The target is a BolA family transcriptional regulator from Halomicrobium, or possibly one domain of it: MDTDEIERLIEAGIDGADATVTISHGTAEDDHYAARVVAPAFEGESLVDRHQRVYDALDGHMTTDIHAIEIETYTPGEAD

The starting binder is an antibody Fv with these variable domains: VH: EVQLQESGTELVKPGASVKISCKASGYNFNYYKMHWVKQRPEQGLEWIGYIYPYNGKIKYNEKFKVKATLTADQSSSTAYMQLNSLTSEDSAVYFCKRGVSKRSPKDYWGQGTTLTVSS VL: DIELTQSPSSLSASLGGKVTITCKASQDIYEILGWYQHKPGKGPRLLIHYSSSLQPGIPSRFRGSGSGRDYSFSISNLEGGDIATYYCLQYFPPWTFGGGTKLEIK

Backbone model:
């Protein structure tokens, strides 16, 4: 699955999100990704709840197209 | 409870401008995009664009980029759409609609603003 | 931009019957599509979220399915209250509506 497609899935599933997705390791054939997601809607939410929103946005693709995804979530105030 | 209250029905002359409001309550206005939709019986539903109140980001359907101007006032939790250079093709019902998230499946629309452009 | 081709544009069916409406997207939309009911004088009402997820309070006789580019929506056990125009909507900006299906019940 293309990293751009994963970004669009996350952004469609979490209103106002800005997602950046990369291949997480040098083994591109393994479908291992890293996602950095910034959304104001994360304000006041636990890391578990934020991560669950990202997983929900990717539901239906986690077992077929994405083998592993490392997730970082931030509010805009928390972002670099 | 979430509510989106639009301004009242408008009857206007060709060439004029109109500004339609959508006042939000029952949620954090800044955290959701506000979309605008045009409804005409024979053309169905058309997406006009959105404004994101949090940072003021706007995206327009190219068809409406010159016709419509979207603004938002965070302090009053109100989104606005101005329509310029009105013609009979702008006669329609206009809805505001809160952005959609997968986890938050409930869908919220304003009651609609009927705009009639008559000569 | 993503085009949605909704079929048919109009339908007539009997009380208690079943109808099926389709939407075909110009590209894969990853099930990110909603089905809406629109009655004159009211705002649109979301029935099905993300292709197949029934909204709370909506009867299970409304169903949605599909993947990739091909999506369908059905209403079983048709009631008079189902007379409406139905739309599909894909949720990527720019959002795109299908052309609508006007349902009549005789």
């Amino acid at each position: 699955m293309d990293t751009d497609e994963i970004e669009r899935l996350i952004e469609a599933g979490i209103d106002g999100a800005d997602a950046t997705v990369t291949i997480s390791h040098g083994t591109a054939e393994d479908d291992h990704y890293a996602a950095r997601v910034v959304a104001p809607a994360f304000e006041g939410e636990s890391l578990v709840d934020r991560h669950q929103r990202v997983y929900d946005a990717l539901d239906g693709h986690m077992t077929t197209d994405i083998h592993a995804i490392e997730i970082e979530t931030y509010t805009p105030g928390e972002a670099d | 409870e979430v509510q989106l209250q639009e301004s009242g029905t408008e009857l206007v002359k060709p060439g004029a401008s109109v500004k339609i409001s959508c006042k939000a309550s029952g949620y954090n206005f800044n955290y959701y995009k506000m979309h605008w939709v045009k409804q005409r019986p024979e053309q169905g539903l058309e997406w006009i664009g959105y404004i994101y109140p949090y940072n003021g980001k706007i995206k327009y359907n190219e068809k409406f980029k010159v016709k419509a101007t979207l603004t938002a006032d965070q302090s009053s939790s109100t989104a606005y759409m101005q329509l310029n250079s009105l013609t009979s093709e702008d006669s329609a019902v206009y809805f505001c609609k809160r952005g959609v998230s997968k986890r938050s499946p409930k869908d919220y629309w304003g009651q609609g603003t009927t705009l009639t452009v008559s000569s | 931009d993503i085009e949605l081709t909704q079929s048919p544009s109009s339908l007539s069916a009997s009380l208690g019957g079943k109808v099926t409406i389709t939407c075909k997207a110009s590209q894969d939309i990853y099930e990110i599509l909603g089905w809406y009911q629109h009655k004159p004088g009211k705002g649109p009402r979301l029935l099905i979220h993300y292709s197949s997820s029934l909204q709370p309070g909506i009867p299970s006789r409304f169903r949605g399915s599909g993947s990739g580019r091909d999506y369908s929506f059905s209403i079983s056990n048709l009631e008079g209250g189902d007379i409406a125009t139905y739309y599909c909507l894909q949720y990527f900006p720019p959002w795109t509506f299908g052309g609508g299906t006007k349902l009549e019940i005789k």

The site centers on the target loop from Ile14 to Ala17 and the helix preceding it, which carries Glu5, Arg8, Glu11, Ala12 and Gly13. Nearby lie the strand residues Asp18 and Val38 and the helical residues Pro40, Asp56 and Pro76. The heavy chain faces the loop and the prolines, while the light chain lies along the helix. Residues are numbered sequentially along each chain, without an antibody numbering scheme.

All structures and binding changes described here come from computation, and none has been measured in the laboratory. Each variant is made from and compared with the template, meaning the best design up to that point.

The heavy-chain substitution p.Tyr52Leu, in CDR-H2, is predicted to bind more tightly. Tyrosine rests against target Gly16 and Pro40, whereas leucine keeps only the Gly16 contact. The contacts alone do not explain the gain, although a smaller side chain may let the antibody settle more comfortably against the loop. This variant becomes the template.

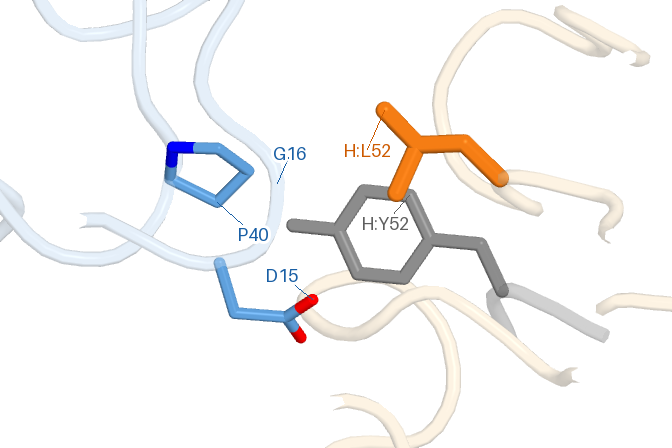
Heavy-chain p.Tyr52Leu near target Asp15, Gly16 and Pro40, with the old side chain in gray, the new one in orange and target residues in blue. Here and below, any dashes link polar atoms that lie close in one sampled model; the text counts only contacts that most of the models share.

With light-chain p.Tyr50Phe, in CDR-L2, predicted binding is reduced. The template's tyrosine only grazes target Ala12 and Gly13, and phenylalanine grazes Ala12 alone. Heavy-chain Lys102 also loses its contact and backbone hydrogen bond with Gly13. The hydroxyl may help seat the end of the helix, since it bonds to the Ala12 backbone in the starting design. Tyrosine is retained.

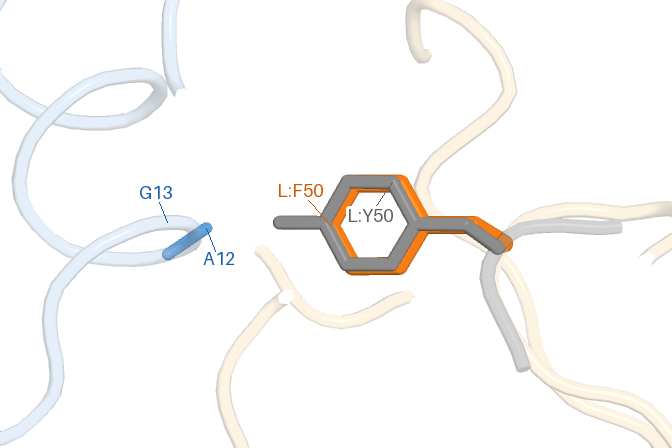
Light-chain p.Tyr50Phe beside target Ala12 and Gly13.

Heavy-chain p.Tyr54Pro, in CDR-H2, is predicted to bind far more weakly. Tyrosine lies against target Pro40 and Pro76, whose rings make good partners for an aromatic face. The replacement only brushes Pro40, and a new contact between heavy-chain Lys102 and target Asp56 does not compensate. Lost packing is the likely cause, perhaps compounded by proline's restricted backbone. The template stands.

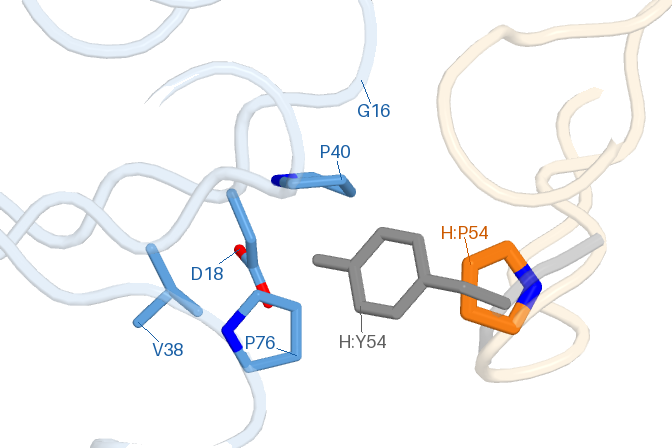
Heavy-chain p.Tyr54Pro with target Val38, Pro40 and Pro76.

The heavy-chain variant p.Leu52Ile is predicted to bind worse. Both isomers touch target Gly16, so the contacts offer no explanation. Isoleucine branches closer to its backbone, which may fit this spot less well. Leucine stays.

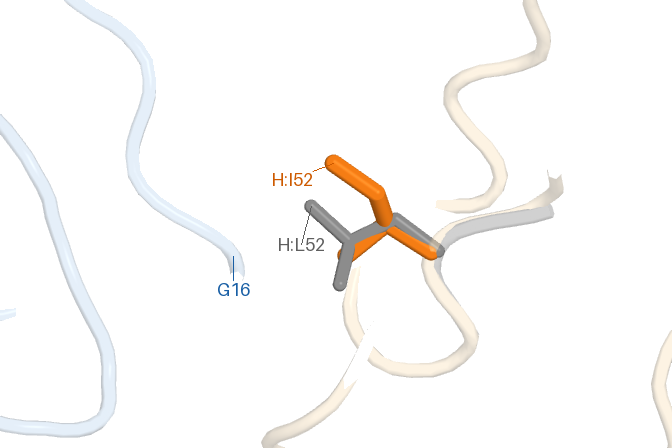
Heavy-chain p.Leu52Ile next to target Gly16.

In CDR-H1, heavy-chain p.Lys33Arg improves predicted binding. Lysine touches target Asp15 and hydrogen-bonds to it through its own backbone. Arginine instead forms a salt bridge with Glu11, bonds to the backbones of Glu11 and Ala17, and lies against Gly16. Its broad guanidinium group can donate hydrogen bonds in several directions, which plausibly suits the junction of helix and loop. Heavy-chain Ser101 and Ser104 now bond to target Asp15, and heavy-chain Tyr54 reaches target Val38. Arginine enters the template.

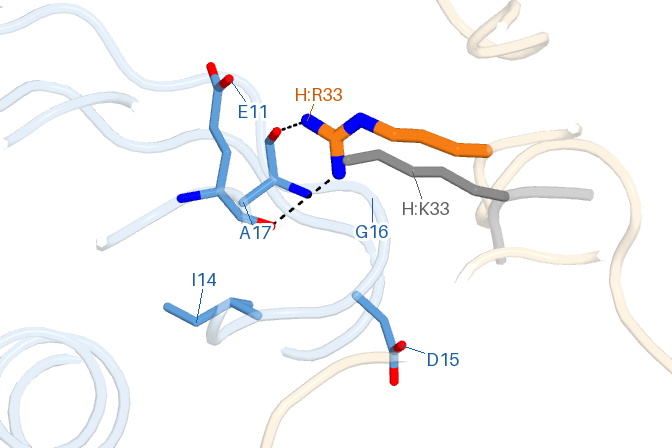
Heavy-chain p.Lys33Arg among target Glu11, Asp15, Gly16 and Ala17.

Heavy-chain p.Arg103Ala, in CDR-H3, leaves predicted binding essentially unchanged. Arginine forms a salt bridge with target Asp56 but also presses against the like-charged target Arg53. Alanine makes no lasting contact, and heavy-chain Arg33 and Lys102 lose some of their own. Attraction and repulsion may roughly cancel at this position, leaving little net contribution to lose. The substitution is not adopted.

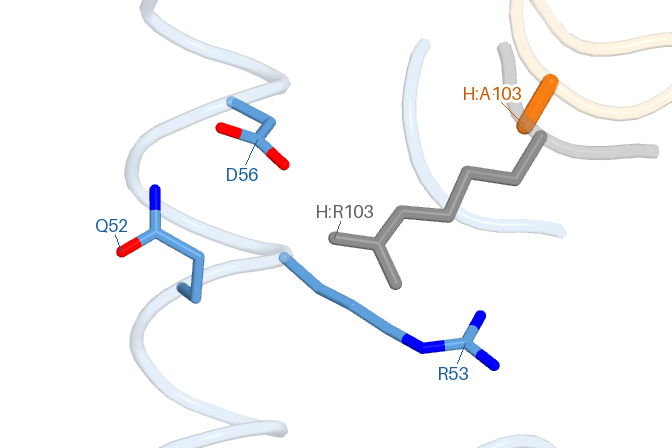
Heavy-chain p.Arg103Ala near target Gln52, Arg53 and Asp56.

The heavy-chain reversion p.Leu52Tyr is predicted to bind much worse. Tyrosine keeps the contact with target Gly16 and adds a hydrogen bond to its backbone, while heavy-chain Ser101 gains one to the target Asp15 backbone. However, heavy-chain Arg33 loses its bond to the target Glu11 backbone, and heavy-chain Tyr54 loses its hold on target Val38. The larger ring appears to unsettle its neighbors, at a cost that added hydrogen bonds do not cover. The template keeps leucine.

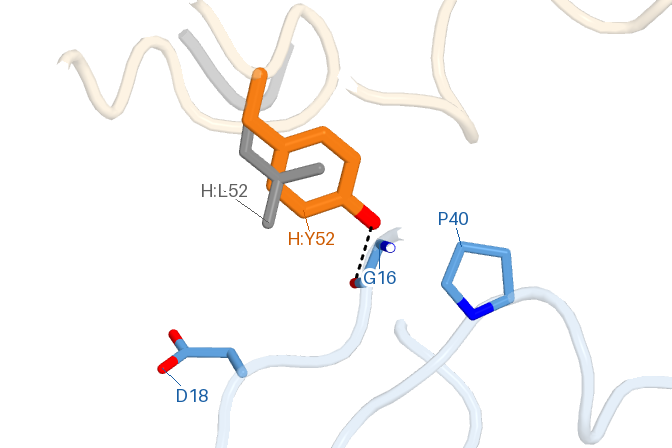
Heavy-chain p.Leu52Tyr with target Gly16, Asp18 and Pro40.

Heavy-chain p.Tyr54Trp is predicted to bind better. Tyrosine touches target Val38 and Pro76 and bonds to the Val38 backbone. Tryptophan spreads across Asp18, Val38, Pro40 and Pro76 and bonds to the Gly16 backbone instead. The indole, a wide nonpolar face with a hydrogen-bond donor, seems well matched to this patch. The gain comes even though heavy-chain Arg33 and light-chain Tyr50 lose bonds to the target backbone and heavy-chain Lys102 loses contact with target Gly13. Tryptophan is carried forward.

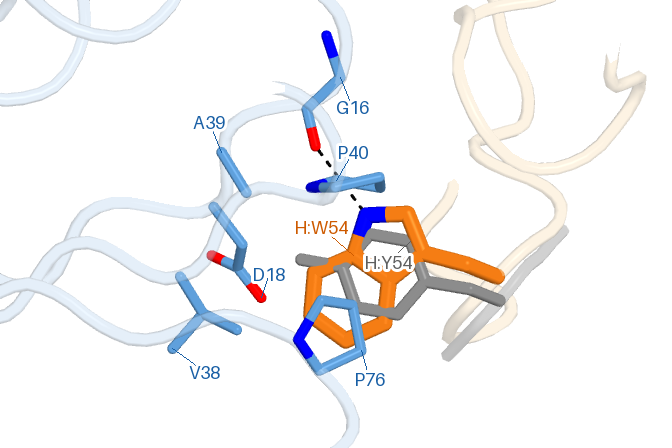
Heavy-chain p.Tyr54Trp with target Gly16, Asp18, Val38, Pro40 and Pro76.

When heavy-chain p.Trp54Tyr is combined with light-chain p.Pro93Gly, in CDR-L3, predicted binding is about the same. Tyrosine gives up target Gly16 and Asp18, keeps Val38 and both prolines, and bonds to the Val38 backbone. Proline's backbone hydrogen bond to target Arg8 gives way to a glancing contact from glycine, while heavy-chain Arg33 and Lys102 regain interactions with the target helix. Because tryptophan previously outperformed tyrosine, glycine may be offsetting a loss, but the effects are not separated here. Neither substitution is kept.

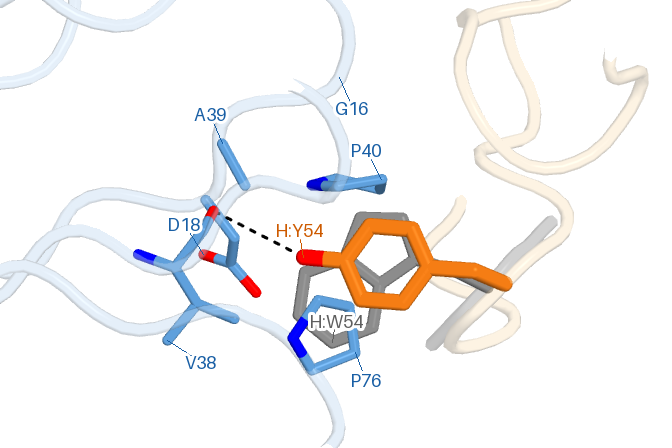
Heavy-chain p.Trp54Tyr with target Gly16, Asp18, Val38, Pro40 and Pro76.

Heavy-chain p.Arg103Tyr is predicted to bind more weakly. Tyrosine avoids target Arg53 but replaces the salt bridge to Asp56 with simple packing. Elsewhere, heavy-chain Lys59 comes close to the like-charged target Arg8. Since alanine was tolerated, losing the salt bridge is an insufficient explanation, and the ring may sit awkwardly in this template. Arginine remains.

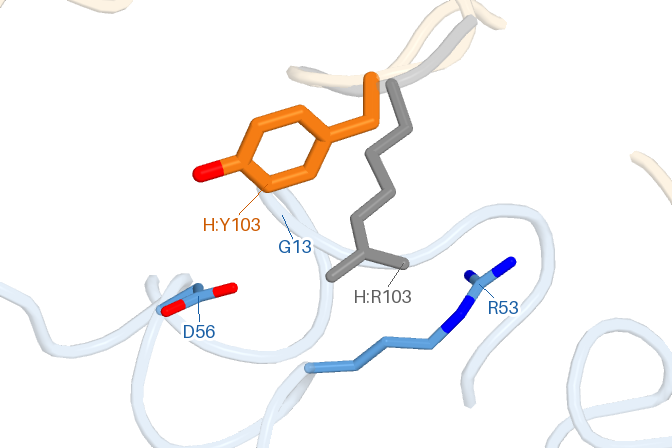
Heavy-chain p.Arg103Tyr near target Gly13, Arg53 and Asp56.

For light-chain p.Ser51Ala, in CDR-L2, predicted binding is effectively unchanged. Neither residue engages the target consistently, so removing the hydroxyl has little to disturb. The template is unaltered.

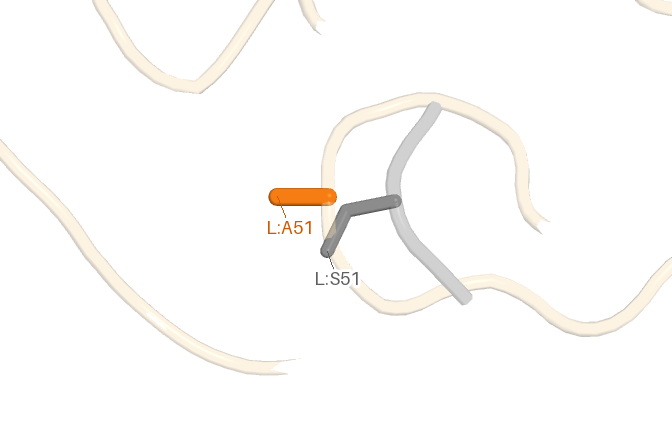
Light-chain p.Ser51Ala, with no target residue close enough to be drawn.

Heavy-chain p.Arg103Tyr together with light-chain p.Pro93Gly is predicted to bind more tightly. Arginine's salt bridge and its approach to target Arg53 again disappear, but tyrosine now both touches target Asp56 and hydrogen-bonds to its backbone. Glycine trades proline's bond to target Arg8 for a faint contact, and heavy-chain Lys102 gains a backbone hydrogen bond with target Ala12. Tyrosine alone was unfavorable in this same template, so glycine makes the difference in its presence. A more flexible CDR-L3 may allow CDR-H3 to settle differently, although glycine is never tested by itself. Both substitutions join the template.

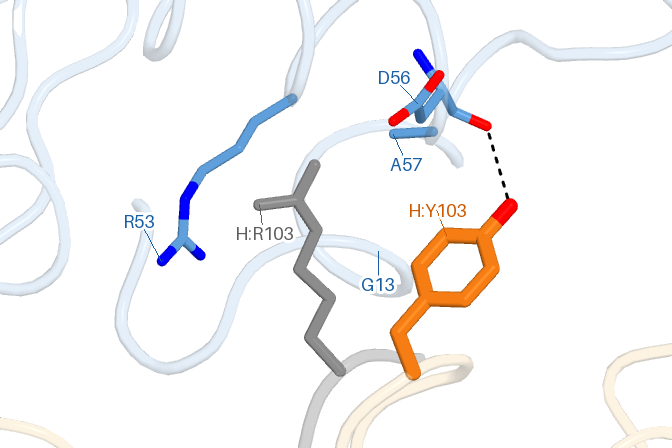
Heavy-chain p.Arg103Tyr with target Gly13, Arg53, Asp56 and Ala57.

Heavy-chain p.Ser104Asn, in CDR-H3, makes no appreciable difference to predicted binding. Serine and asparagine each hydrogen-bond to target Asp15, suggesting that either small polar group can serve the carboxylate. Serine is retained.

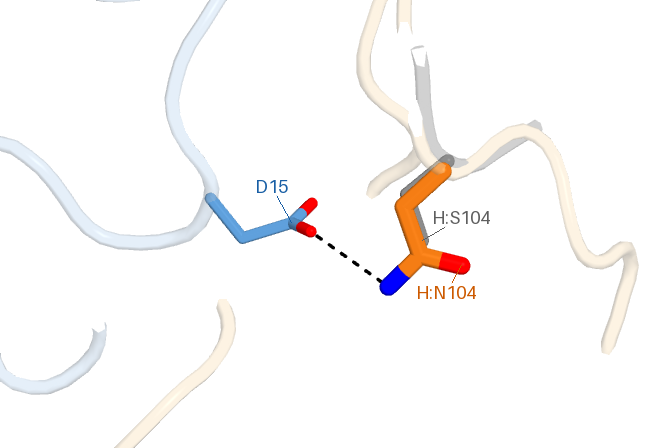
Heavy-chain p.Ser104Asn beside target Asp15.

With heavy-chain p.Asn55Asp, in CDR-H2, predicted binding is sharply reduced. Asparagine hydrogen-bonds to target Asp18, whereas aspartate has no stable contact. The shape is nearly the same, but an amide donor has become a negative charge facing another carboxylate. Repulsion and the lost bond probably act together, and the variant is set aside.

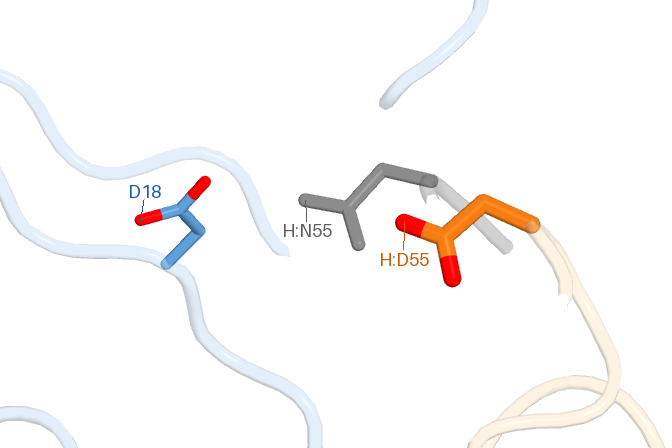
Heavy-chain p.Asn55Asp beside target Asp18.

Heavy-chain p.Leu52Ile, applied to the present template, is again predicted to bind worse. Leucine's packing against target Gly16 loosens into marginal contacts with Gly16 and Ala17. Heavy-chain Tyr31 also loses its backbone bond with Gly16, and heavy-chain Lys57 its salt bridge with target Glu11. The same result in a different background supports a preference for leucine's shape, and leucine is kept.

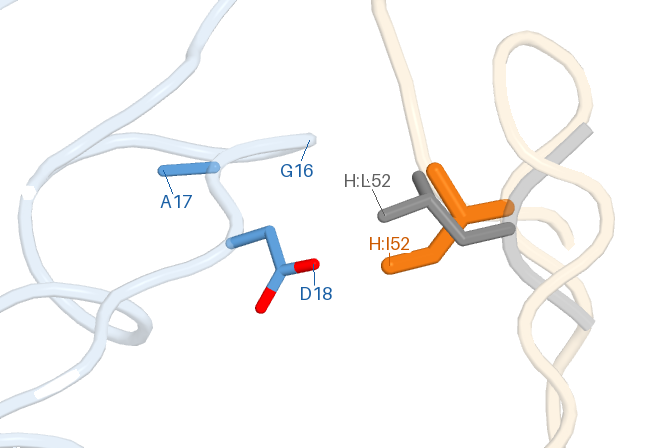
Heavy-chain p.Leu52Ile near target Gly16, Ala17 and Asp18.

Predicted binding is about the same with heavy-chain p.Ile58Thr, in CDR-H2. Neither side chain holds a contact with the target. The neighboring heavy-chain Lys57 loses its salt bridge to target Glu11 without evident cost, which suggests that this bridge is dispensable. The template does not change.

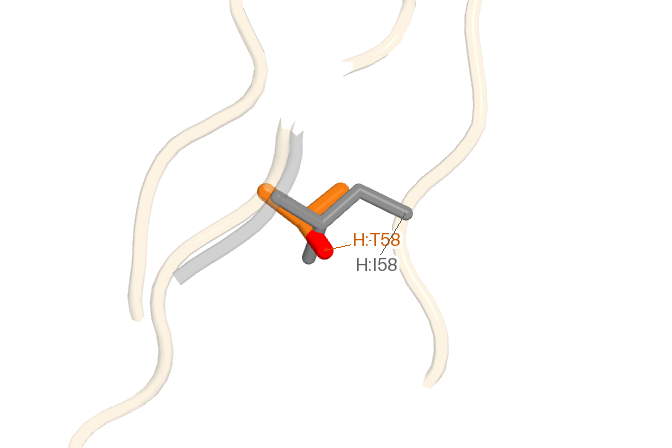
Heavy-chain p.Ile58Thr, with no target residue close enough to be drawn.

Heavy-chain p.Trp54Lys is predicted to bind far more weakly. Tryptophan covers target Asp18, Val38, Pro40 and Pro76 and bonds to the Gly16 backbone. With lysine, the complex cannot be modelled reliably, so no new contacts can be assigned. A slender, charged chain is presumably a poor replacement for an aromatic face, even with Asp18 nearby. Tryptophan stays.

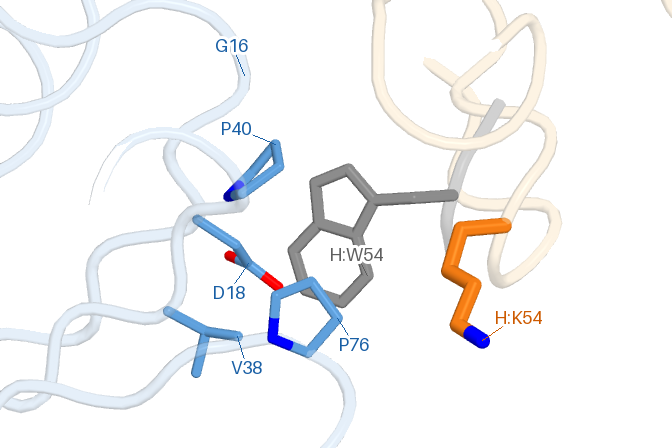
Heavy-chain p.Trp54Lys with target Gly16, Asp18, Val38, Pro40 and Pro76.

The pairing of heavy-chain p.Ser101Asn, in CDR-H3, with light-chain p.Phe92Trp, in CDR-L3, is predicted to bind worse. Serine touches target Gly13 and Asp15 and hydrogen-bonds to Asp15, whereas asparagine keeps only Gly13. Heavy-chain Ser104 loses its bond to Asp15 as well. Tryptophan meets the same target residues as phenylalanine, namely Glu5, Arg8 and Leu9. Disruption around Asp15 is the more visible explanation, but neither substitution is isolated. Neither is adopted.

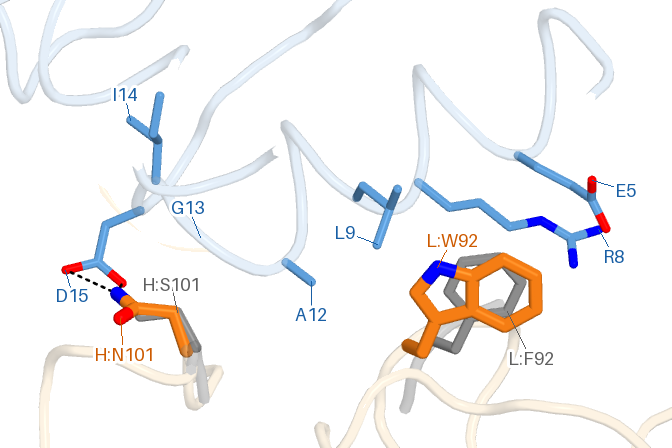
Heavy-chain p.Ser101Asn and light-chain p.Phe92Trp with target Glu5, Arg8, Leu9, Gly13 and Asp15.

The best design overall carries heavy-chain p.Lys33Arg, p.Tyr52Leu, p.Tyr54Trp and p.Arg103Tyr, together with light-chain p.Pro93Gly. It is predicted to bind far better than the starting antibody, and its interface is modelled with confidence.

Its sequences are: VH: EVQLQESGTELVKPGASVKISCKASGYNFNYYRMHWVKQRPEQGLEWIGYILPWNGKIKYNEKFKVKATLTADQSSSTAYMQLNSLTSEDSAVYFCKRGVSKYSPKDYWGQGTTLTVSS VL: DIELTQSPSSLSASLGGKVTITCKASQDIYEILGWYQHKPGKGPRLLIHYSSSLQPGIPSRFRGSGSGRDYSFSISNLEGGDIATYYCLQYFGPWTFGGGTKLEIK

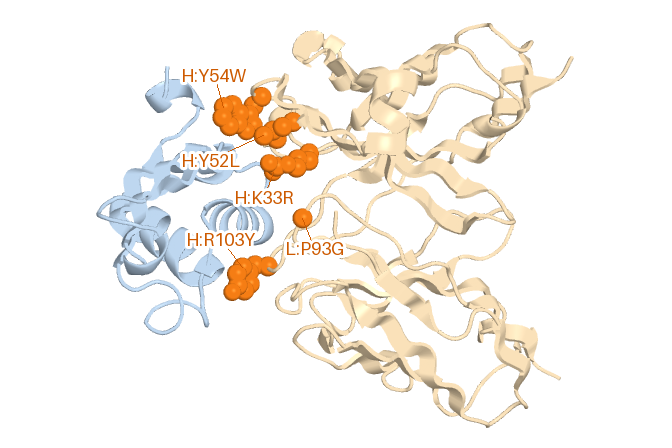
The whole final complex, with the target in pale blue, the binder in pale orange and side chains that differ from the start as orange spheres.

Against this target, the predictions favor a broad aromatic side chain at heavy-chain position 54, preferably tryptophan, covering target Val38, Pro40 and Pro76. At heavy-chain position 52, beside target Gly16, they favor leucine over tyrosine or isoleucine. The target's acidic residues are best met by hydrogen-bond donors: heavy-chain Arg33 for Glu11, heavy-chain Asn55 for Asp18, and heavy-chain Ser101 and Ser104 for Asp15, with asparagine tolerated at 104. Heavy-chain Tyr103, against target Asp56, is favored when accompanied by light-chain Gly93, and not alone.

Along the target helix, light-chain Tyr30, Ile32 and Phe92 supply packing in the model, and light-chain position 50 fares better as tyrosine than as phenylalanine. The substitutions tried at light-chain position 51 and heavy-chain position 58, which make no steady target contact, offer nothing. The predictions argue most strongly against proline or lysine at heavy-chain position 54, tyrosine at heavy-chain position 52 once Arg33 is present, and a negative charge facing target Asp18.